# Mutating a nanobody against a chelicerate Ig-like protein

The target is an Ig-like domain-containing protein from Chelicerata.

Target sequence: MNLPCDIQSTIPDDEVYLVLWYKDEIAMPIYSLDARRGKLGQARHASSEELTGRSFFSAKEHPAVLQIDRISLDDEGIYRCRVDFKKARTRHSAILVTVVGK

Starting nanobody, numbered sequentially along the chain: QVQLVESGGGSVQAGGSLRLSCAASGSTDDIRVMGWFRQAPGKEREGVAALLKRKGLAYYADSVKGRFTVSLDNAKNTVYLQMNSLKPEDTALYYCAAGAGLVISIDKPESWDYWGQGTQVTVSA

The predicted pose of the binder on its target:
Amino acid sequence: MNLPCDIQSTIPDDEVYLVLWYKDEIAMPIYSLDARRGKLGQARHASSEELTGRSFFSAKEHPAVLQIDRISLDDEGIYRCRVDFKKARTRHSAILVTVVGK
Amino acid sequence: QVQLVESGGGSVQAGGSLRLSCAASGSTDDIRVMGWFRQAPGKEREGVAALLKRKGLAYYADSVKGRFTVSLDNAKNTVYLQMNSLKPEDTALYYCAAGAGLVISIDKPESWDYWGQGTQVTVSA
């Protein structure tokens, strides 16, 4: 399952500082990418216990995607992506995930 | 196929309330998400609110959070949008939408499978 999040800035020479993923109304991010120390390729990735070992945020796709493998009904919900830039205003997007049953 | 029919639009003064309804009919068993979009003249269509049917979870755009409430009557396959404390900037053509896909983006109207014809909401100062 791929959750899109556009991390491309509208401002020239801008940088992505943070990508934070949230699920439902839970305040703690379920996934974070921290690029404040430099470049996306050297960013620090972290995930919640529920996503450990089955998730990865890939910045090489256009748009970028949060990949989540081995989907179950517990993964259904509302996912929010927050992108903090050096220059541009914080971008927010929302993805609705429905897990198809039989 | 699925047909979506909106109703409840109209004109109201700022501070007023309206309730929109959207009835879904046809092959509705696969619908997992129902929601509302709006489009003001000269602007792009934007997501307003949405509801995941199974869990009853609701999404709201920041501009409407606390003022609008989305709800669902499963027996009637009807989604509602209660709009309170209306502002002139809420003036738009409001569309009902439904999704059956695994991944549906609020920010990408093309990811939604079915659309209604729209109902006009006009809020005067």

All structures and binding effects described here are predicted by computation, and none has been measured in a laboratory.

## S105T

S105T in CDR3 is predicted to be harmless but brings no gain, so the starting design stays. Ser105 only grazes the target's Ala94 and Ile95, and threonine's extra methyl group adds just a faint touch on target Pro4.

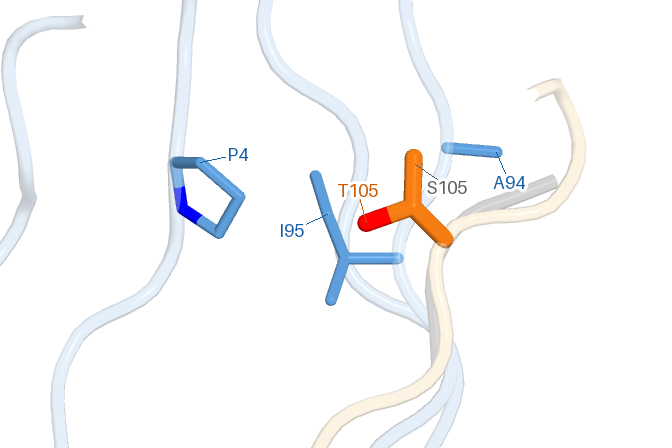
S105T near Pro4, Ala94 and Ile95, with the old side chain in gray, the new one in orange and target residues in blue. Each close-up shows one of several predicted models, with close polar atoms joined by dashes; the text follows the consensus of the predictions, so the two can differ.

## V103N

V103N is disfavored by the calculation and is dropped. Val103 in CDR3 rests against the target's Met1 and Leu3, whereas asparagine skims these and nearby residues without settling on any. A polar amide is probably a poor match for this greasy patch.

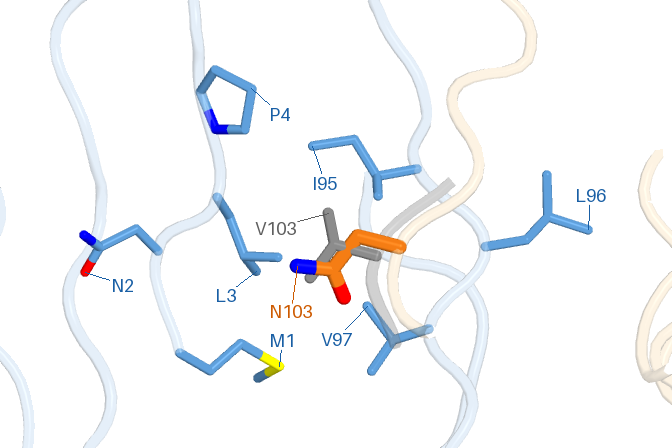
V103N with target residues including Met1, Leu3, Ile95 and Val97.

## G101R

G101R is predicted to bind better and becomes the best design so far. Both residues make a backbone hydrogen bond to target Thr98, and the arginine side chain adds no contact, so the contacts do not explain the gain. Replacing a flexible glycine may help CDR3 hold its bound shape.

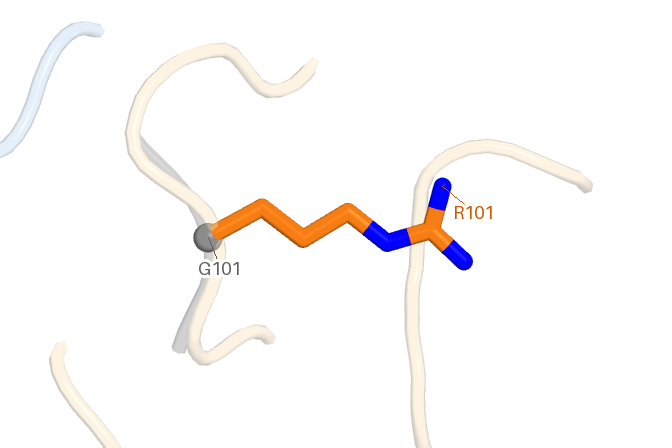
G101R, with no target residue close enough to be drawn.

## R32M

With R32M, the modelled interface is essentially unchanged, and the mutation is not kept. Arg32 in CDR1 lies against the target's Thr98 and Val100, while methionine retains only Thr98. Neither the positive charge nor the Val100 contact seems essential.

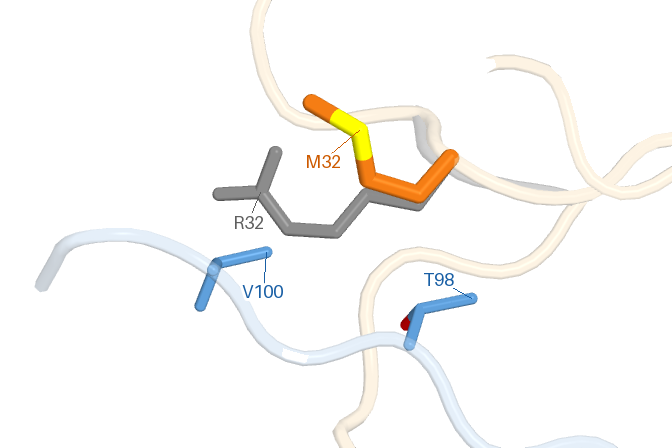
R32M beside target Thr98 and Val100.

## R32N+W112G

R32N+W112G is predicted to bind far worse and is discarded. Asn32 keeps target Thr98 but loses Val100, much as methionine does. In CDR3, Trp112 leans on target Leu96, and glycine leaves no lasting contact there. The nanobody shifts on the target, and its Arg101 loses the backbone bond to Thr98. Removing a large ring from a hydrophobic contact is the likelier cause, though this pair alone cannot show it.

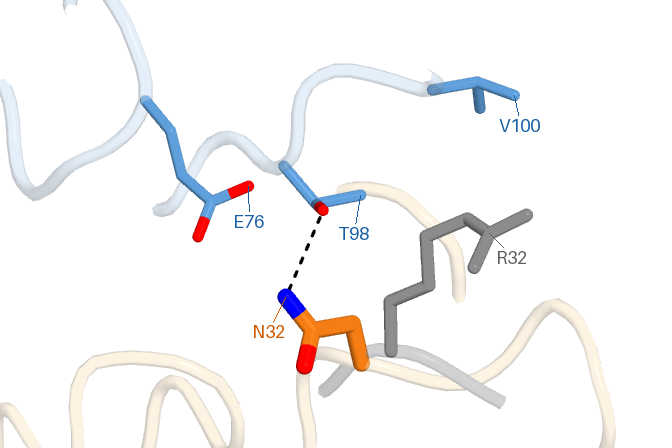
R32N with target Glu76, Thr98 and Val100.

## L102S

L102S is favored by the calculation and joins G101R in the best design so far. Leu102 in CDR3 contacts the target's Met1, Ile71 and Val99. Serine gives up all three and keeps only the hydrogen bond between its backbone and that of target Thr98. The contacts offer no reason for the gain, but they show that more packing does not always mean a better prediction.

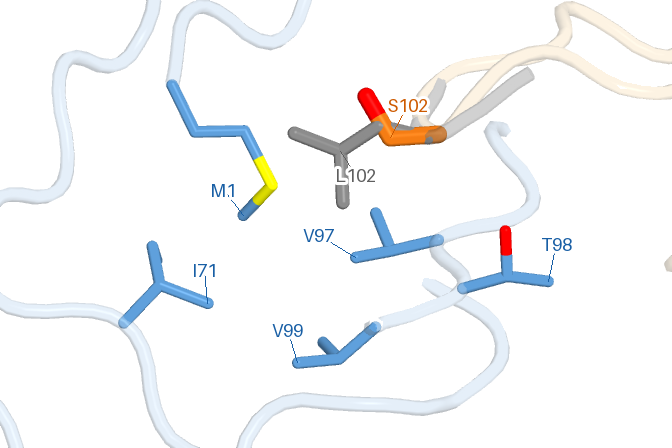
L102S with target Met1, Ile71, Thr98 and Val99.

## S105R

The calculation is indifferent to S105R, which is left out. Arginine reaches far enough to lie against target Pro4, which serine only brushes, but finds no charged partner. Since threonine is also tolerated, this side chain seems to matter little.

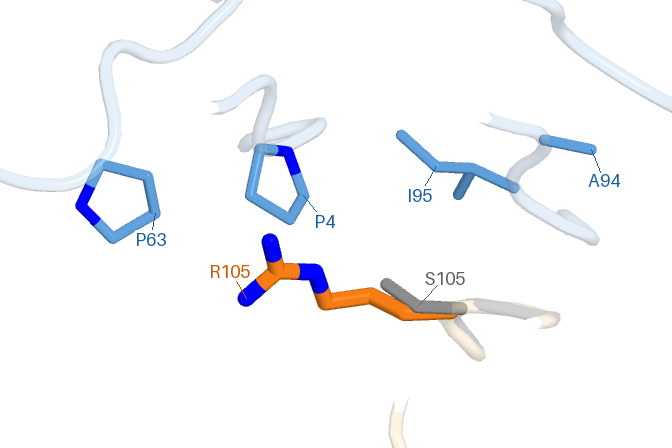
S105R near target Pro4, Pro63, Ala94 and Ile95.

## I106K

The modelled interface deteriorates sharply with I106K, so it is not adopted. Ile106 in CDR3 bonds backbone to backbone with target Ala94 and packs against both Ala94 and Leu96. Lysine preserves the Ala94 interactions but loses Leu96. The likely cost is trading a branched hydrocarbon for a flexible, charged chain on a nonpolar surface.

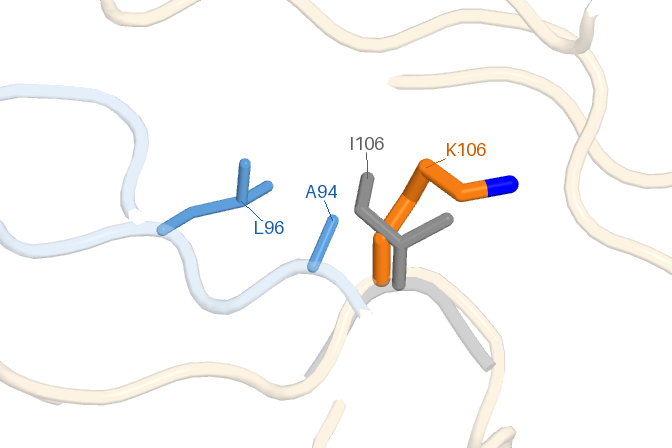
I106K beside target Ala94 and Leu96.

## L52N

L52N in CDR2 is computed to be unfavorable, and leucine stays. Leu52 covers the target's Gly77, Leu96 and Thr98. Asparagine gains a hydrogen bond to target Glu76 but keeps only Leu96 of the original contacts, and the nanobody's Trp112 loses its hold on that residue. The new bond apparently cannot repay the lost nonpolar coverage.

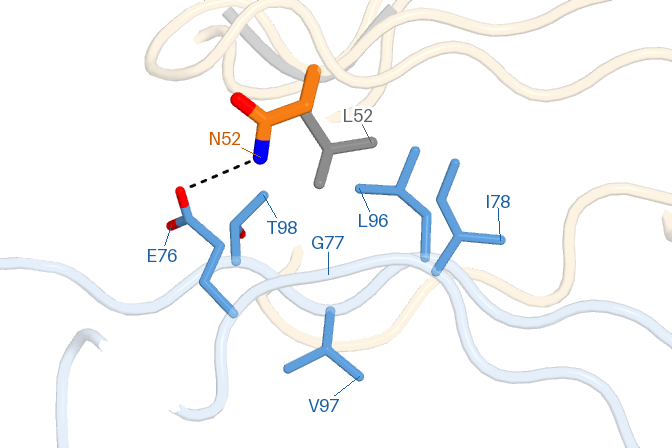
L52N with target Glu76, Gly77, Leu96 and Thr98.

## I106V+P109L

The modelled interface improves with I106V+P109L, and both CDR3 mutations enter the best design so far. Valine is one carbon smaller than isoleucine, yet keeps the backbone bond to target Ala94 and the packing on Ala94 and Leu96. Neither proline nor leucine at 109 touches the target consistently.

The new contacts appear in CDR2, where Arg54 settles against the target's Leu73 and Glu76 and hydrogen bonds to the Leu73 backbone. A subtle change in CDR3 shape may reseat the nanobody, but neither mutation can be credited alone.

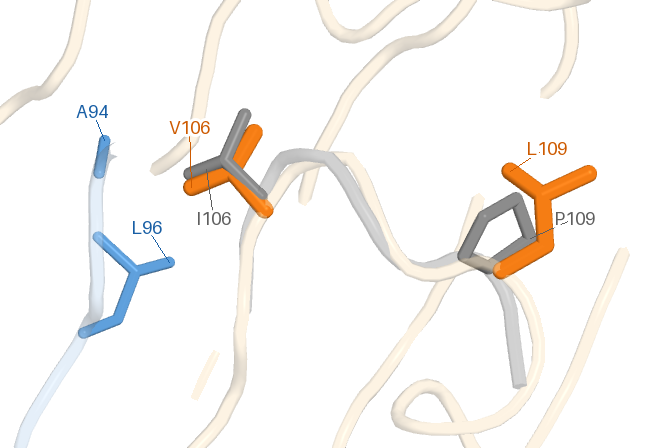
I106V+P109L with target Ala94 and Leu96.

## R101K

R101K is computed to be neutral, so arginine remains. Lysine makes the same backbone hydrogen bond to target Thr98. This fits the idea that position 101 works through its main chain and needs nothing unique to arginine.

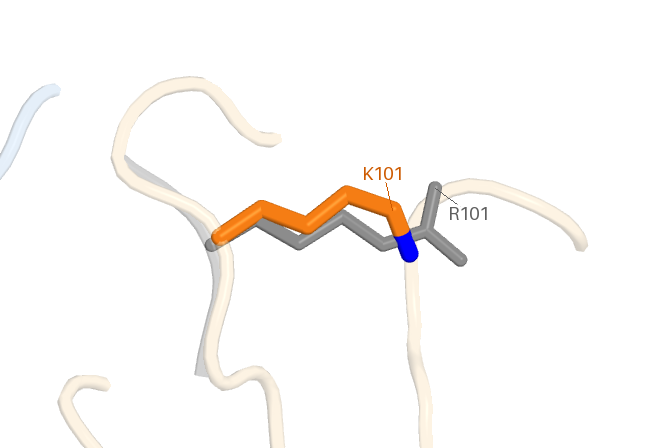
R101K, with no target residue near enough to appear.

## L52I

L52I is predicted to bind about equally well and is not taken forward. Isoleucine keeps the target's Gly77 and Thr98 and trades Leu96 for Glu76, while the nanobody's Val33 moves onto Leu96. Unlike asparagine, it preserves leucine's size and nonpolar character, which may be why it is tolerated.

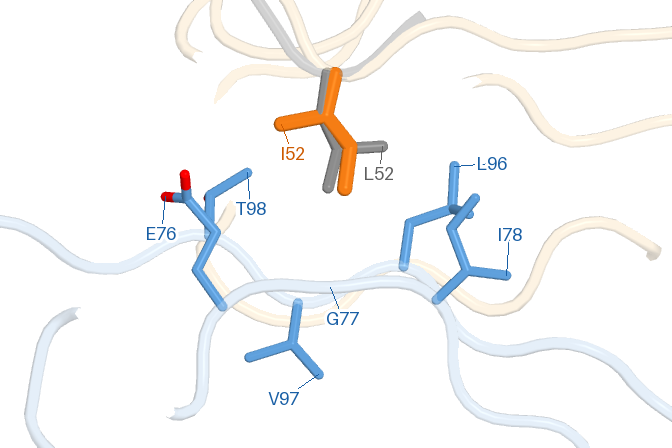
L52I among target Glu76, Gly77, Leu96 and Thr98.

## Y59E

Y59E is predicted to be harmful and is set aside. Tyr59 in CDR2 lies across the target's Ile78 and Ala94. Glutamate keeps Ala94 and forms a salt bridge with target Arg80, but loses Ile78. The bridge between framework Lys65 and target Glu25 also disappears. An exposed ion pair competes with water and is plausibly worth less here than a ring covering a hydrophobic residue.

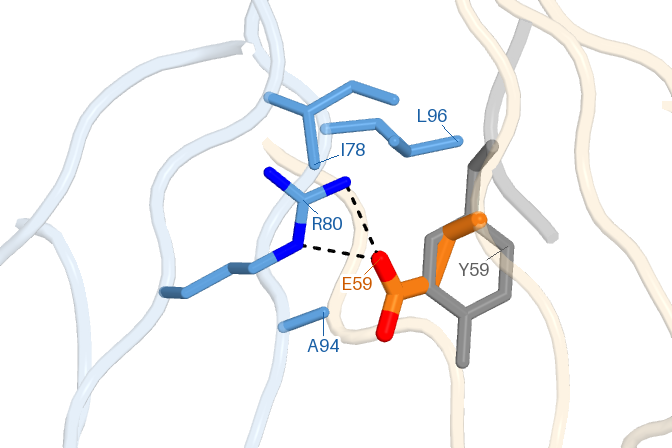
Y59E with target Ile78, Arg80, Ala94 and Leu96.

## R54L

R54L leaves predicted binding about where it was, and Arg54 is retained. This CDR2 arginine forms a salt bridge with target Glu76, bonds to the backbone of target Leu73 and packs on both. Leucine merely rests against Glu76. These polar interactions therefore seem dispensable, which also cautions against using them to explain the gain from I106V+P109L.

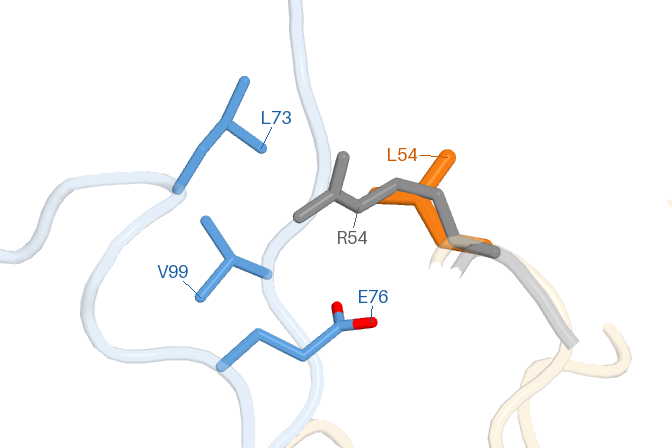
R54L near target Leu73, Glu76 and Val99.

## L57H

L57H is neither favored nor disfavored, and the best design so far stands. Leu57 in CDR2 makes only glancing contact with the target's Asp24 and Glu76 to Ile78. Histidine sits more firmly on Gly77 and Ile78, but the nanobody's Lys55 loses its contacts with Glu76, so the changes may cancel.

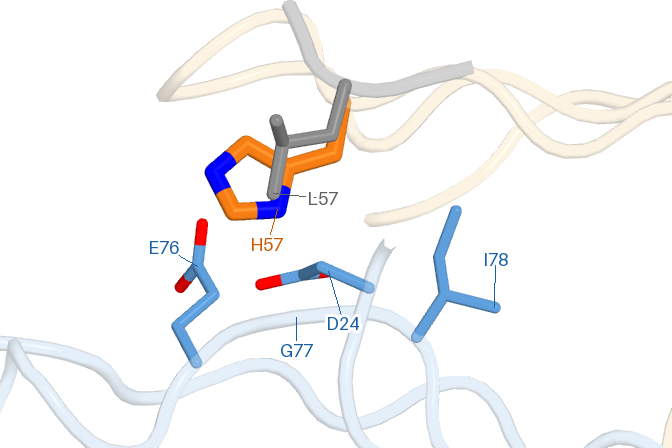
L57H with target Asp24, Glu76, Gly77 and Ile78.

## V33T+L52Y

V33T+L52Y is strongly disfavored by the calculation, and neither mutation is kept. In CDR1, Thr33 presses on target Leu96, which valine only grazes. Tyr52 keeps target Leu96 and Thr98, loses Gly77, and both packs on and hydrogen bonds to Glu76. The nanobody's Arg54 meanwhile loses its hold on target Leu73.

The ring may be too bulky for a site that suits leucine and isoleucine, or threonine may bring an unwelcome hydroxyl close to Leu96. The pair does not separate these possibilities.

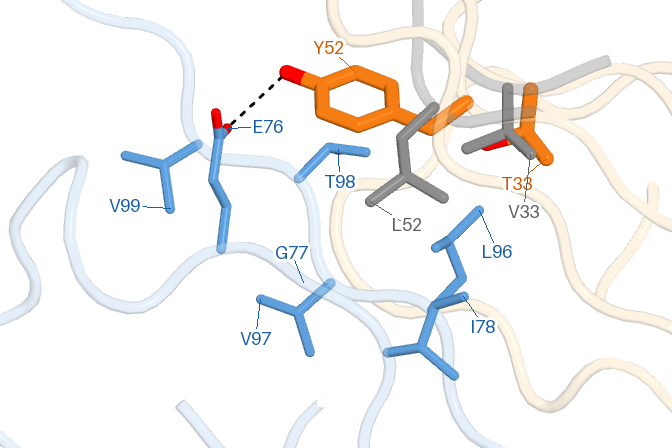
V33T+L52Y with target Glu76, Gly77, Leu96 and Thr98.

## S102L+V106I

S102L+V106I is predicted to bind worse and is not carried forward. It restores two starting residues while leaving Arg101 and Leu109 in place. Leu102 regains the target's Met1, Ile71 and Val99, and Ile106 makes the same contacts as valine. The outcome agrees with the earlier preference for serine at 102, although position 106 may contribute too.

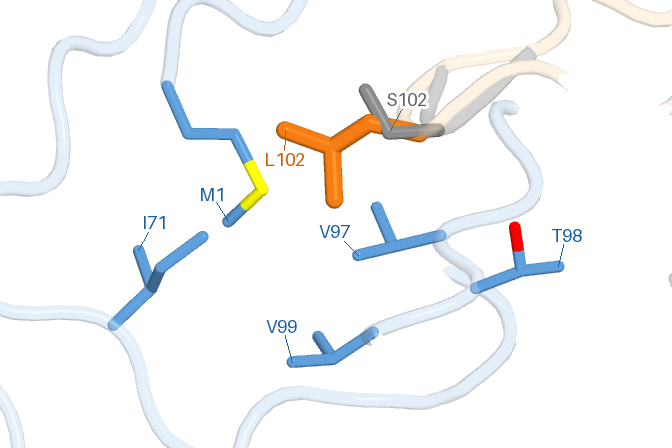
S102L with target Met1, Ile71, Thr98 and Val99.

## L57Y

L57Y makes no appreciable difference to the calculation, so Leu57 stays. Tyrosine lies against the target's Glu76 and Gly77, while the nanobody's Arg54 and Lys55 lose their hydrogen bonds to the target backbone. As with histidine, a ring here seems to rearrange contacts without net benefit.

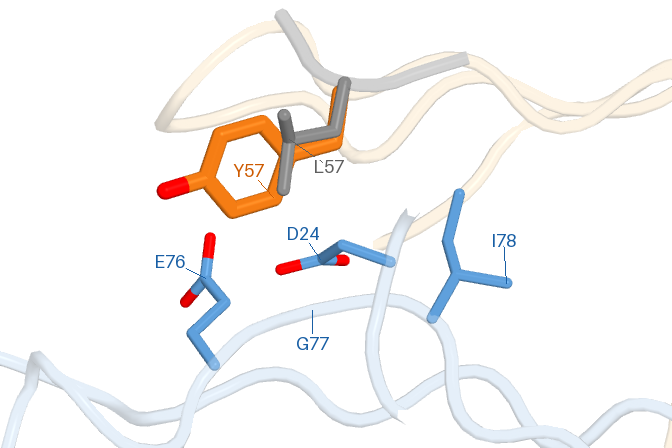
L57Y beside target Asp24, Glu76, Gly77 and Ile78.

## R32N

R32N alone is predicted to be harmless, with no advantage that would justify keeping it. Asparagine still touches target Thr98 but lacks arginine's hydrogen bond to it and the contact with Val100. Although the surrounding design has changed since R32N+W112G, this points to the loss of Trp112 as the main cause of that large setback.

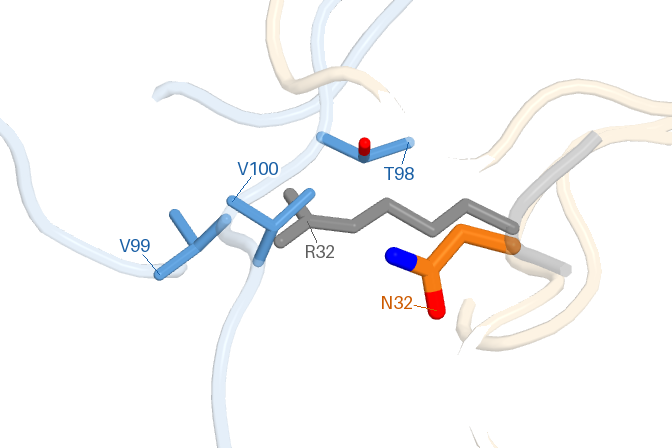
R32N near target Thr98, Val99 and Val100.

## What this target wants from a binder

The best design overall carries G101R+L102S+I106V+P109L. It is predicted to bind far better than the starting nanobody, with a confidently modelled interface.

Its sequence: QVQLVESGGGSVQAGGSLRLSCAASGSTDDIRVMGWFRQAPGKEREGVAALLKRKGLAYYADSVKGRFTVSLDNAKNTVYLQMNSLKPEDTALYYCAAGARSVISVDKLESWDYWGQGTQVTVSA

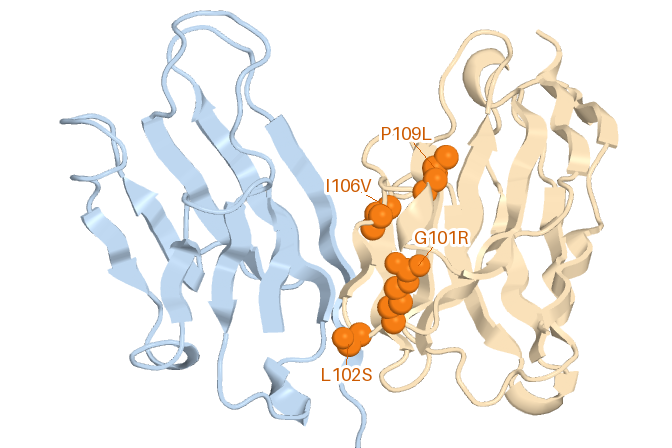
The whole final complex, with the target in pale blue, the nanobody in pale orange and the side chains that differ from the start as orange spheres.

The predictions favor a CDR3 that runs along the target strand from Ala94 to Thr98, held by backbone hydrogen bonds from nanobody positions 101, 102, 104 and 106. Arginine at 101 does better than glycine, with lysine an equal substitute, and serine at 102 does better than leucine. Valine at 106 and leucine at 109 are favored as a pair.

Around those bonds, the calculation prefers hydrophobic side chains of suitable size. Target Leu96 is the hub, covered by the nanobody's Leu52, Val106 and Trp112, with isoleucine also acceptable at 52. Nanobody Val103 covers target Met1, and Tyr59 covers target Ile78 and Ala94. Nanobody positions 32, 54, 57 and 105 tolerate the substitutions tried but gain nothing from them.

The predictions argue against asparagine at 52 or 103, glutamate at 59 and especially lysine at 106. They also warn against combining Thr33 with Tyr52 and, by inference, against removing the Trp112 ring. On this surface, giving up nonpolar coverage for a new hydrogen bond or salt bridge is predicted to be a poor trade.